The target is a putative pre-16S rRNA nuclease from Blattabacterium, possibly a single domain of it, and the binder is a 64-residue minibinder. No experiments lie behind what follows: structures and binding effects alike are computational predictions.

Target sequence: MAKILGIDYGKIITGLSITDVKQIFAFGLNAIPTKNLMNFLEYFLVYEKIEKIVVGLPKKLNNQKEILIESEIQKFINKFQMKYPKIIIERLDERFTSKMAFDTMIKLGLKKKKRRKKVILNQISATIILQSYLTKKEKKINNS

Starting design: DEMMRLVRRGYEQVAEYFKAFPDNKEINRAYLPMAQFQLRYARDPELRRQLQDLIRRIQEKLRQ

Computed backbone of the complex, before any changes:
């Protein structure tokens, strides 16, 4: 098996997470400026074998800001799939992801937090997405 | 050996997140099952004790 990459796409900052090669555990990987996401992936995929990318859905699809972010995500996915057509892209929409919208509001209230803590929050968000995906995948296999 | 490396990496990361945000219940709710899952794979007695202590501390924060 190859690794799975988790993406929490943000307007400004994107959180990244990754699995081990056996796809058992999810780990925080990085938090990067969203404008650099495609360039980061192009360099990252030279050295890492990724079979799948899991991209979170926007936290609330019923407001204008989240609709615009989803449009940007779709543009990213289309561009990425044109260059890497063999890597599977899946979307994750879980109740836990919806609770991250609440934590994002708390995160914004922590503007005085050190840069390291802000990077950690973005990594946590991406890790939660990827771990939720792994849990859902495990239940699907066991029920089959 | 490889499994213990992965479990230790996971433990260290959950511990780091808990240290950074010990009072965030949404983070704690997300990471409690992750730490419990890691414990299922921990065979090293010291790593097991570390995970059990971390789990206990997360659970206490969730009850507050």
């Amino acid at each position: 098996m190859a690794k799975i990459l988790g993406i929490d796409y943000g307007k400004i900052i994107t959180g990244l997470s990754i699995t081990d090669v056996k796809q058992i555990f999810a780990f925080g990987l990085n938090a990067i400026p969203t404008k650099n996401l495609m360039n980061f992936l192009e360099y990252f995929l030279v050295y890492e074998k990724i079979e799948k990318i899991v991209v979170g859905l926007p936290k609330k699809l019923n407001n204008q800001k989240e609709i615009l972010i989803e449009s940007e995500i779709q543009k990213f996915i289309n561009k990425f799939q044109m260059k890497y057509p063999k890597i599977i892209i899946e979307r994750l929409d879980e109740r836990f992801t919806s609770k991250m919208a609440f934590d994002t509001m708390i995160k914004l209230g922590l503007k005085k937090k050190k840069r390291r803590k802000k990077v950690i929050l973005n990594q946590i968000s991406a890790t939660i997405i990827l771990q939720s995906y792994l849990t859902k995948k495990e239940k699907k296999i066991n029920n089959s | 050996d490889e499994m213990m490396r992965l479990v230790r990496r996971g433990y260290e990361q959950v511990a780091e997140y808990f240290k950074a945000f010990p009072d965030n219940k949404e983070i704690n709710r997300a990471y409690l099952p992750m730490a419990q899952f890691q414990l299922r794979y921990a065979r090293d007695p010291e790593l097991r004790r570390q995970l059990q202590d971390l789990i206990r501390r997360i659970q206490e924060k969730l009850r507050q």

The binder rests its first two helices on two patches of the target. Binder M3, L6, V7, R9, F37, Q38 and Y41 gather around the loop and strand carrying target F25 and F27, while binder Q13 hydrogen-bonds to the backbone of target G28. Binder Y17, A20, F21, I27, A30, Y31 and M34 cover the target helix bearing I120, I124 and I128. Each variant is built on the current lead, initially this design, and compared with it.

## Variant 1: Q13->Y

With Q13->Y installed, the binder is predicted to prove far inferior. The glutamine, in helix 1, lies against target F27 and bonds to the G28 backbone. Tyrosine yields no reliable binding pose, perhaps because its rigid ring cannot reproduce that bond.

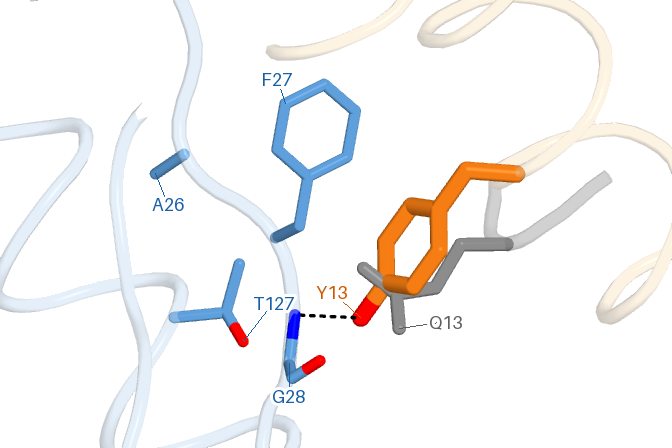
Q13->Y near target F27 and G28, with the old side chain gray, the new one orange and target residues blue. In every panel, a dashed line is a polar contact in that particular model; only those that persist from model to model count as bonds in the text.

## Variant 2: L6->Y

L6->Y seems to diminish predicted affinity sharply. The leucine, early in helix 1, nestles against target D20, F25 and F27. With tyrosine the binder has no dependable placement, suggesting that the space is too tight for a ring.

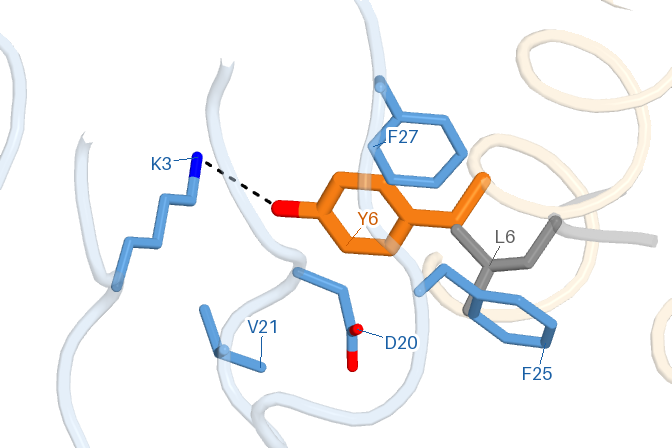
L6->Y beside target D20, F25 and F27.

## Variant 3: Q13->V

For Q13->V, the computed verdict is a large loss, and no convincing complex emerges. Valine is short and has no side-chain group to bond with target G28. Since a smaller residue fares as poorly as a larger one, the missing amide is a likelier cause than bulk alone.

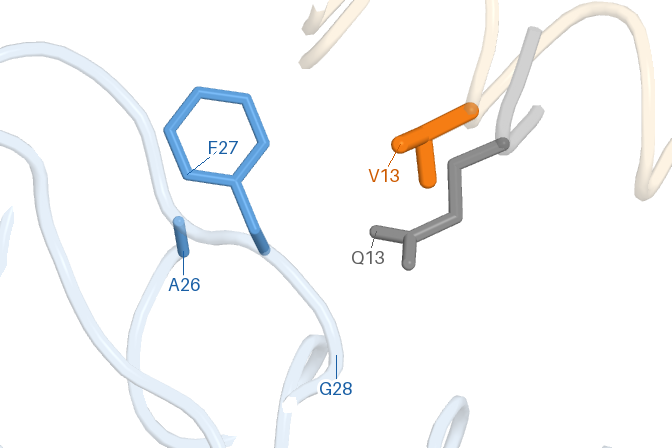
Q13->V beside target A26, F27 and G28.

## Variant 4: Y31->F

With Y31->F in place, modelled binding is stronger than for the current lead. The tyrosine, in helix 2, touches target I124, T127 and I128, and phenylalanine keeps I124 and T127. The contacts show no gain, but shedding a hydroxyl with no bonding partner on the target may suit this largely nonpolar surface. This variant becomes the current lead.

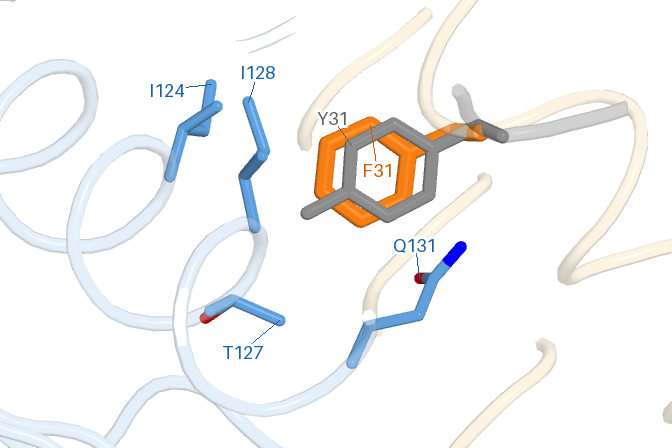
Y31->F against target I124, T127 and I128.

## Variant 5: I27->F

The predicted consequence of I27->F is greatly weakened binding. In the current lead, this helix 2 isoleucine fits against target F102 and I124. Phenylalanine leaves the pose unresolved. It is just as nonpolar, so size or shape is the probable obstacle.

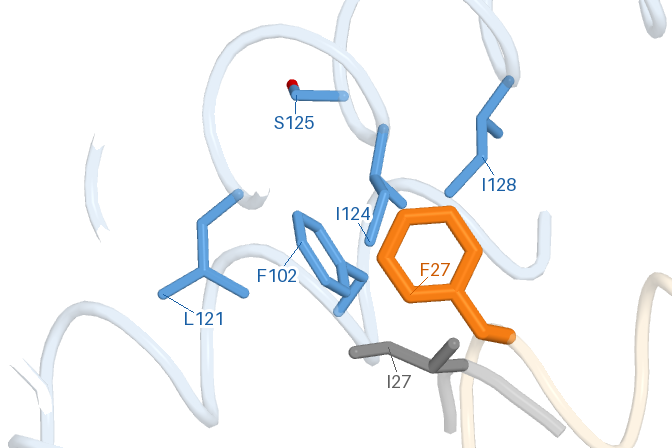
I27->F laid onto the earlier design's pose, near target F102, L121 and I124.

## Variant 6: L6->F and M34->S

With L6->F and M34->S installed, the binder is expected to be much poorer. It also sits differently. Binder position 6 leaves target D20, F25 and F27 for L16, L29, N30, I32 and F40. Binder position 34, in helix 2, trades packing on target A26 and Q131 for a hydrogen bond to the G28 backbone. This variant cannot separate the effects of the two substitutions.

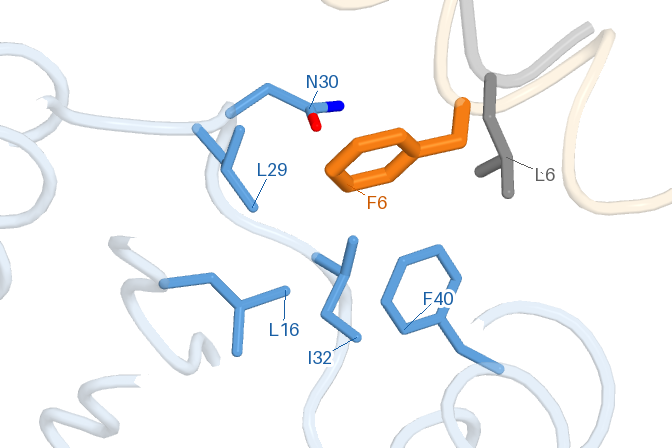
L6->F near target L16, L29, N30, I32 and F40, with the old binder laid onto the new pose.

## Variant 7: A30->P

A30->P appears to cut computed affinity severely. The alanine touches target I128, and its backbone bonds to target Q131. Proline gives no trustworthy pose. Its ring removes the backbone NH and adds bulk, which may distort helix 2 where it runs close to the target.

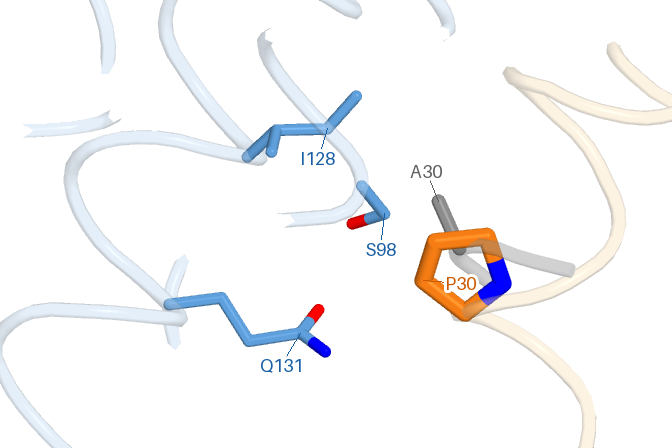
A30->P laid onto the earlier design's pose, near target S98, I128 and Q131.

## Variant 8: Y17->M

The predicted verdict on Y17->M is a heavy loss. The tyrosine, in helix 1, spans target I120 and I124, whereas methionine reaches only I124. A new bond from binder Q13 to the target A26 backbone does not compensate. A broad ring probably covers this surface better than a thin, flexible chain.

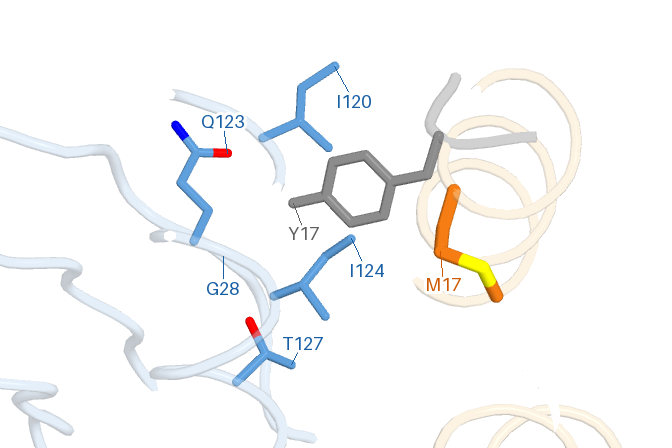
Y17->M beside target I120 and I124.

## Variant 9: A30->L

With A30->L in place, predicted binding is weaker than for the current lead. Leucine keeps target I128 and adds S98 and F102, but the backbone bond to target Q131 disappears. Binder E26 also loses target A101 and F102, and binder F31 loses target T127. The extra bulk may nudge helix 2 out of its seat.

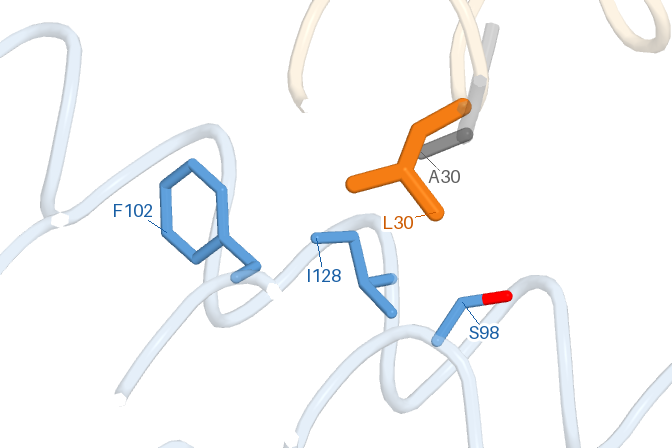
A30->L among target S98, F102 and I128.

## Variant 10: F21->L

The modelled consequence of F21->L is much weaker binding. From the loop between helices 1 and 2, the phenylalanine contacts target K117, I120, L121 and I124. With leucine no credible pose is found, which suggests that a smaller aliphatic group cannot anchor this loop.

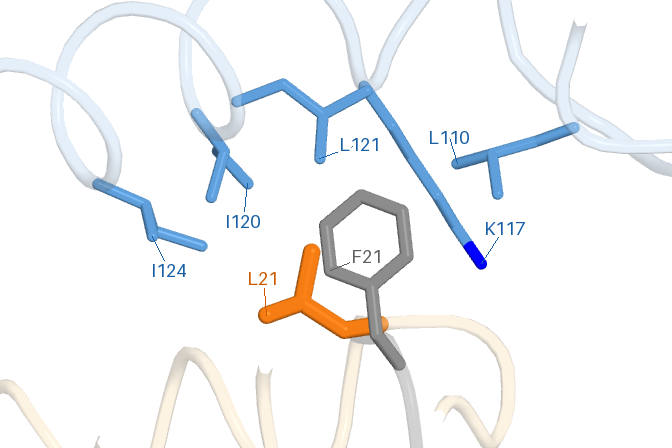
F21->L laid onto the earlier design's pose, near target K117, I120, L121 and I124.

## Variant 11: L6->F

With L6->F installed alone, the binder is predicted to be far inferior. The pose again shifts, taking the residue from target D20, F25 and F27 to N30, I32 and F40. The ring is therefore enough to displace the binder without M34->S. Together with tyrosine's result, this points to a site sized for leucine.

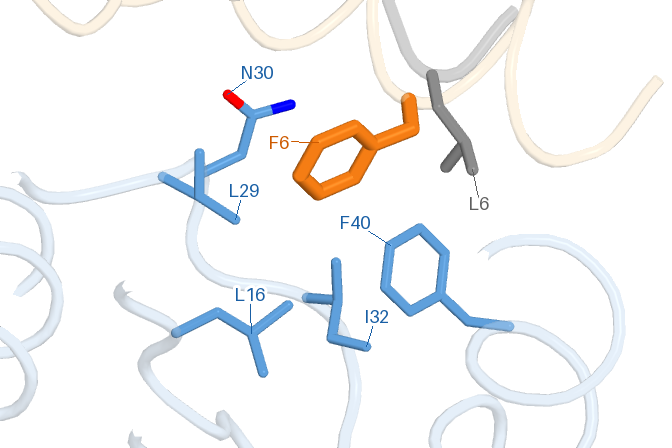
L6->F near target N30, I32 and F40, with the old binder laid onto the new pose.

## Variant 12: E26->A

E26->A seems to leave predicted affinity intact. The glutamate, near the start of helix 2, lies against target A101, F102 and M105. Alanine retains F102 and M105, and binder F31 regains target I128. The charge apparently contributes little. The current lead keeps E26.

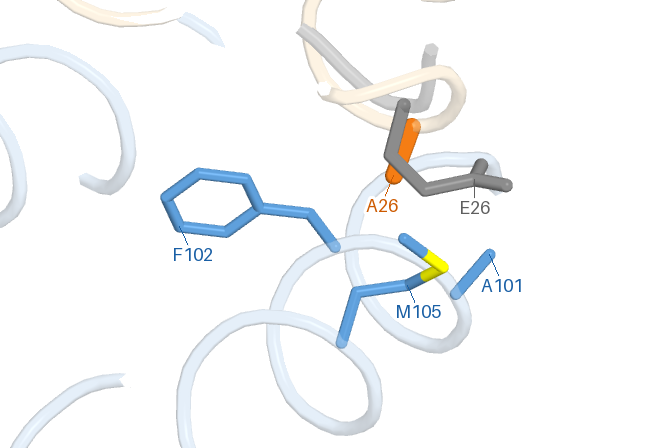
E26->A beside target A101, F102 and M105.

## Variant 13: F37->R

For F37->R, the computed verdict is a gain. The phenylalanine, in helix 2, rests on target I24 and F25. Arginine instead hydrogen-bonds to the I24 backbone and forms a salt bridge with target E138. These polar links plausibly outweigh the ring's packing and the contact that binder E26 loses with target M105. The current lead now carries F31 and R37.

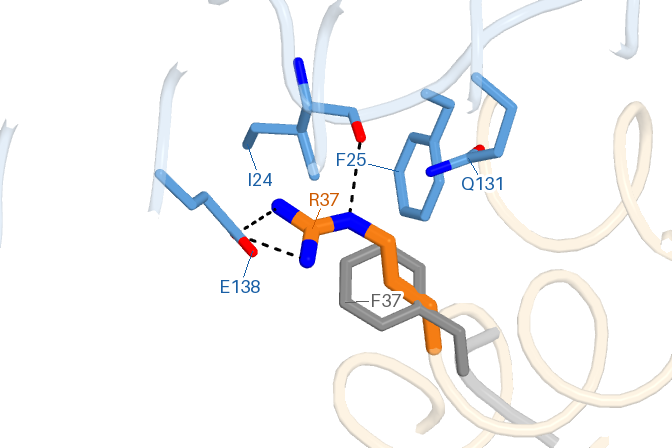
F37->R with target I24, F25 and E138.

## Variant 14: A20->N

With A20->N in place, modelled binding is far weaker than for the current lead. The alanine, at the end of helix 1, only grazes target K117 and I120, yet asparagine leaves the binder without a settled pose. Such light contacts do not explain the drop, though asparagine's lower helix propensity could contribute.

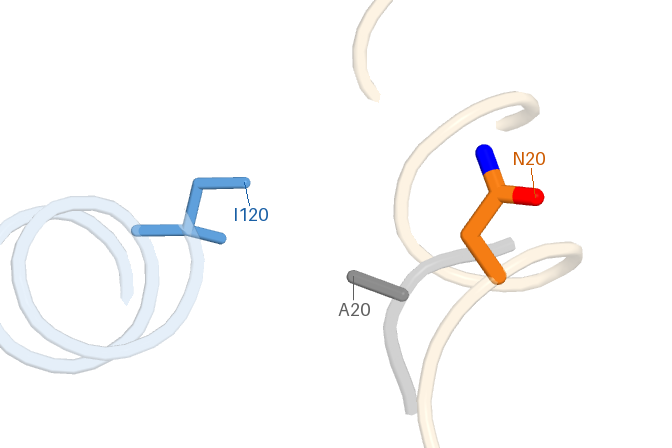
A20->N laid onto the earlier design's pose, near target I120.

## Variant 15: Y17->W and E26->D

The predicted consequence of Y17->W with E26->D is strengthened binding. Tryptophan keeps tyrosine's contacts with target I120 and I124 and extends to G28, Q123 and T127, linking the target's strand and helix. Aspartate touches target M100, as glutamate does in the current lead, while binder Q13 loses target F27. The wider ring is a plausible source of the gain, but neither substitution is tested alone. Both join the current lead.

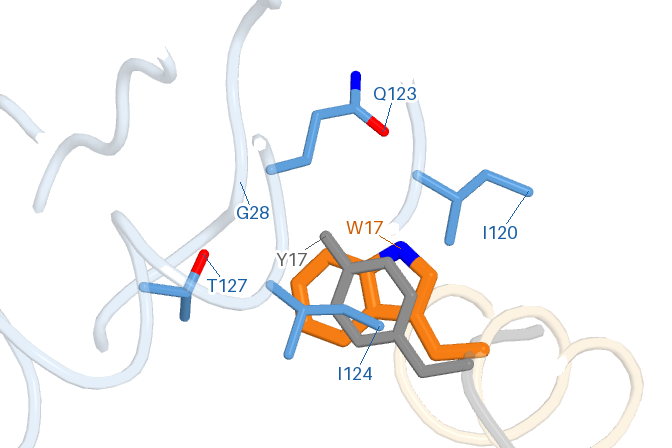
Y17->W among target G28, I120, Q123, I124 and T127.

## Variant 16: Q13->R

With Q13->R installed, the binder is expected to prove much worse. Glutamine both touches target G28 and bonds to its backbone, while arginine makes no lasting contact with the target. Arginine can donate hydrogen bonds, so the results at this position suggest that glutamine's particular length and geometry matter.

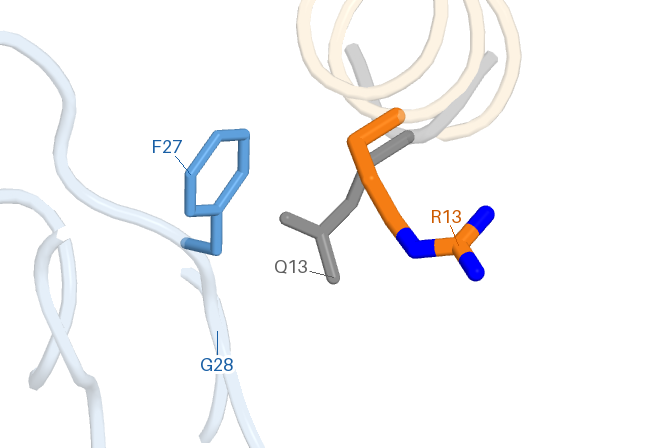
Q13->R near target F27 and G28.

## Variant 17: L6->F and Y41->M

L6->F with Y41->M seems to lower predicted affinity greatly. Phenylalanine keeps target D20 and F27 but loses F25. Methionine, in helix 2, retains tyrosine's contacts with target I24 and F25, and binder M3 picks up target K22. L6->F is the likelier cause, given its result alone on an earlier lead, and the effect of Y41->M remains unknown.

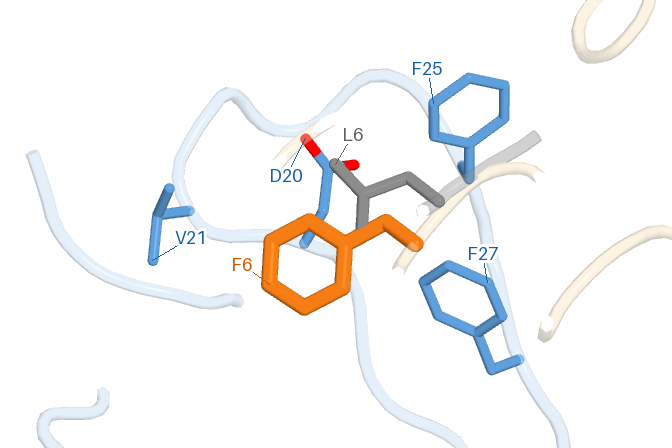
L6->F beside target D20, F25 and F27.

## Variant 18: R9->E and F21->Y

The computed verdict on R9->E with F21->Y is neutral. In helix 1, arginine leans on target F27, which glutamate merely brushes. At binder position 21, tyrosine keeps target T104, K117, I120 and L121, loses I124 and adds a hydrogen bond to the K117 backbone. Keeping a ring may preserve the anchor, although the two substitutions could offset each other. Neither is carried forward.

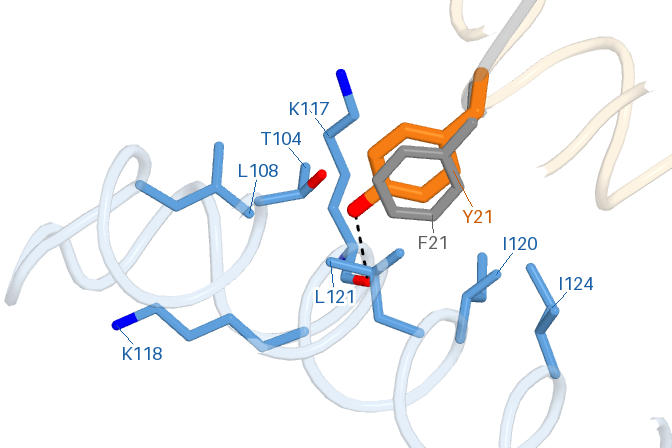
F21->Y among target T104, K117, I120, L121 and I124.

## Variant 19: R9->Y

With R9->Y in place, predicted binding is about the same as for the current lead. Tyrosine lies against target F27 as arginine does, so this contact does not appear to need a positive charge. The current lead keeps R9.

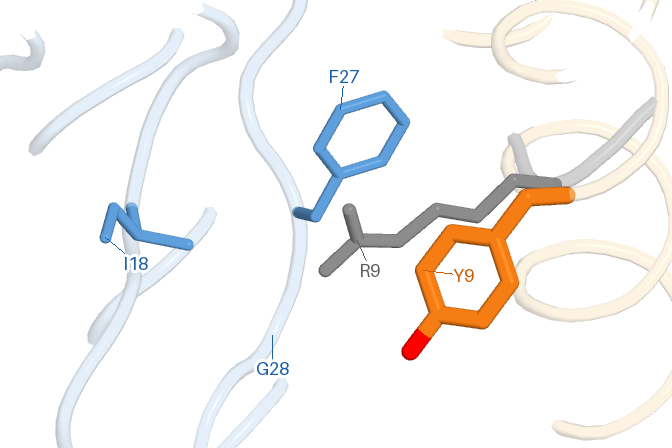
R9->Y near target I18, F27 and G28.

## What the predictions favor

The best design overall is variant 15, which carries Y17->W, E26->D, Y31->F and F37->R. It is predicted to bind far better than the starting design, with a confidently modelled interface.

Final design: DEMMRLVRRGYEQVAEWFKAFPDNKDINRAFLPMAQRQLRYARDPELRRQLQDLIRRIQEKLRQ

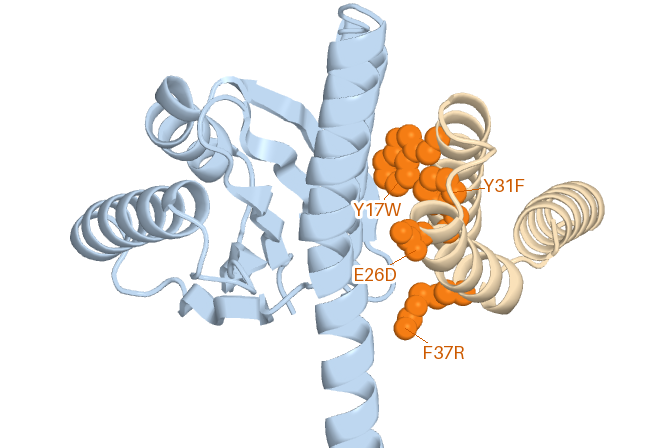
The final complex, with the target pale blue, the binder pale orange and side chains that differ from the start as orange spheres.

On the target helix bearing I120, I124 and I128, the predictions favor aromatic cover beside compact nonpolar residues. That means a ring at binder position 17 (tryptophan in the best design, alongside D26), a ring at 21 and phenylalanine at 31, with isoleucine at 27 and alanine at 20 and 30.

Around target F25 and F27, they favor leucine at binder position 6, with binder M3, V7, Q38 and Y41 also resting on F25. The preferred polar links are binder Q13 to the target G28 backbone, and binder R37 to the target I24 backbone and E138. Binder positions 9 and 26 appear more forgiving.

The predictions argue against rings at binder positions 6 and 27, leucine or proline at 30, asparagine at 20, giving up the ring at 17 or 21, and replacing Q13.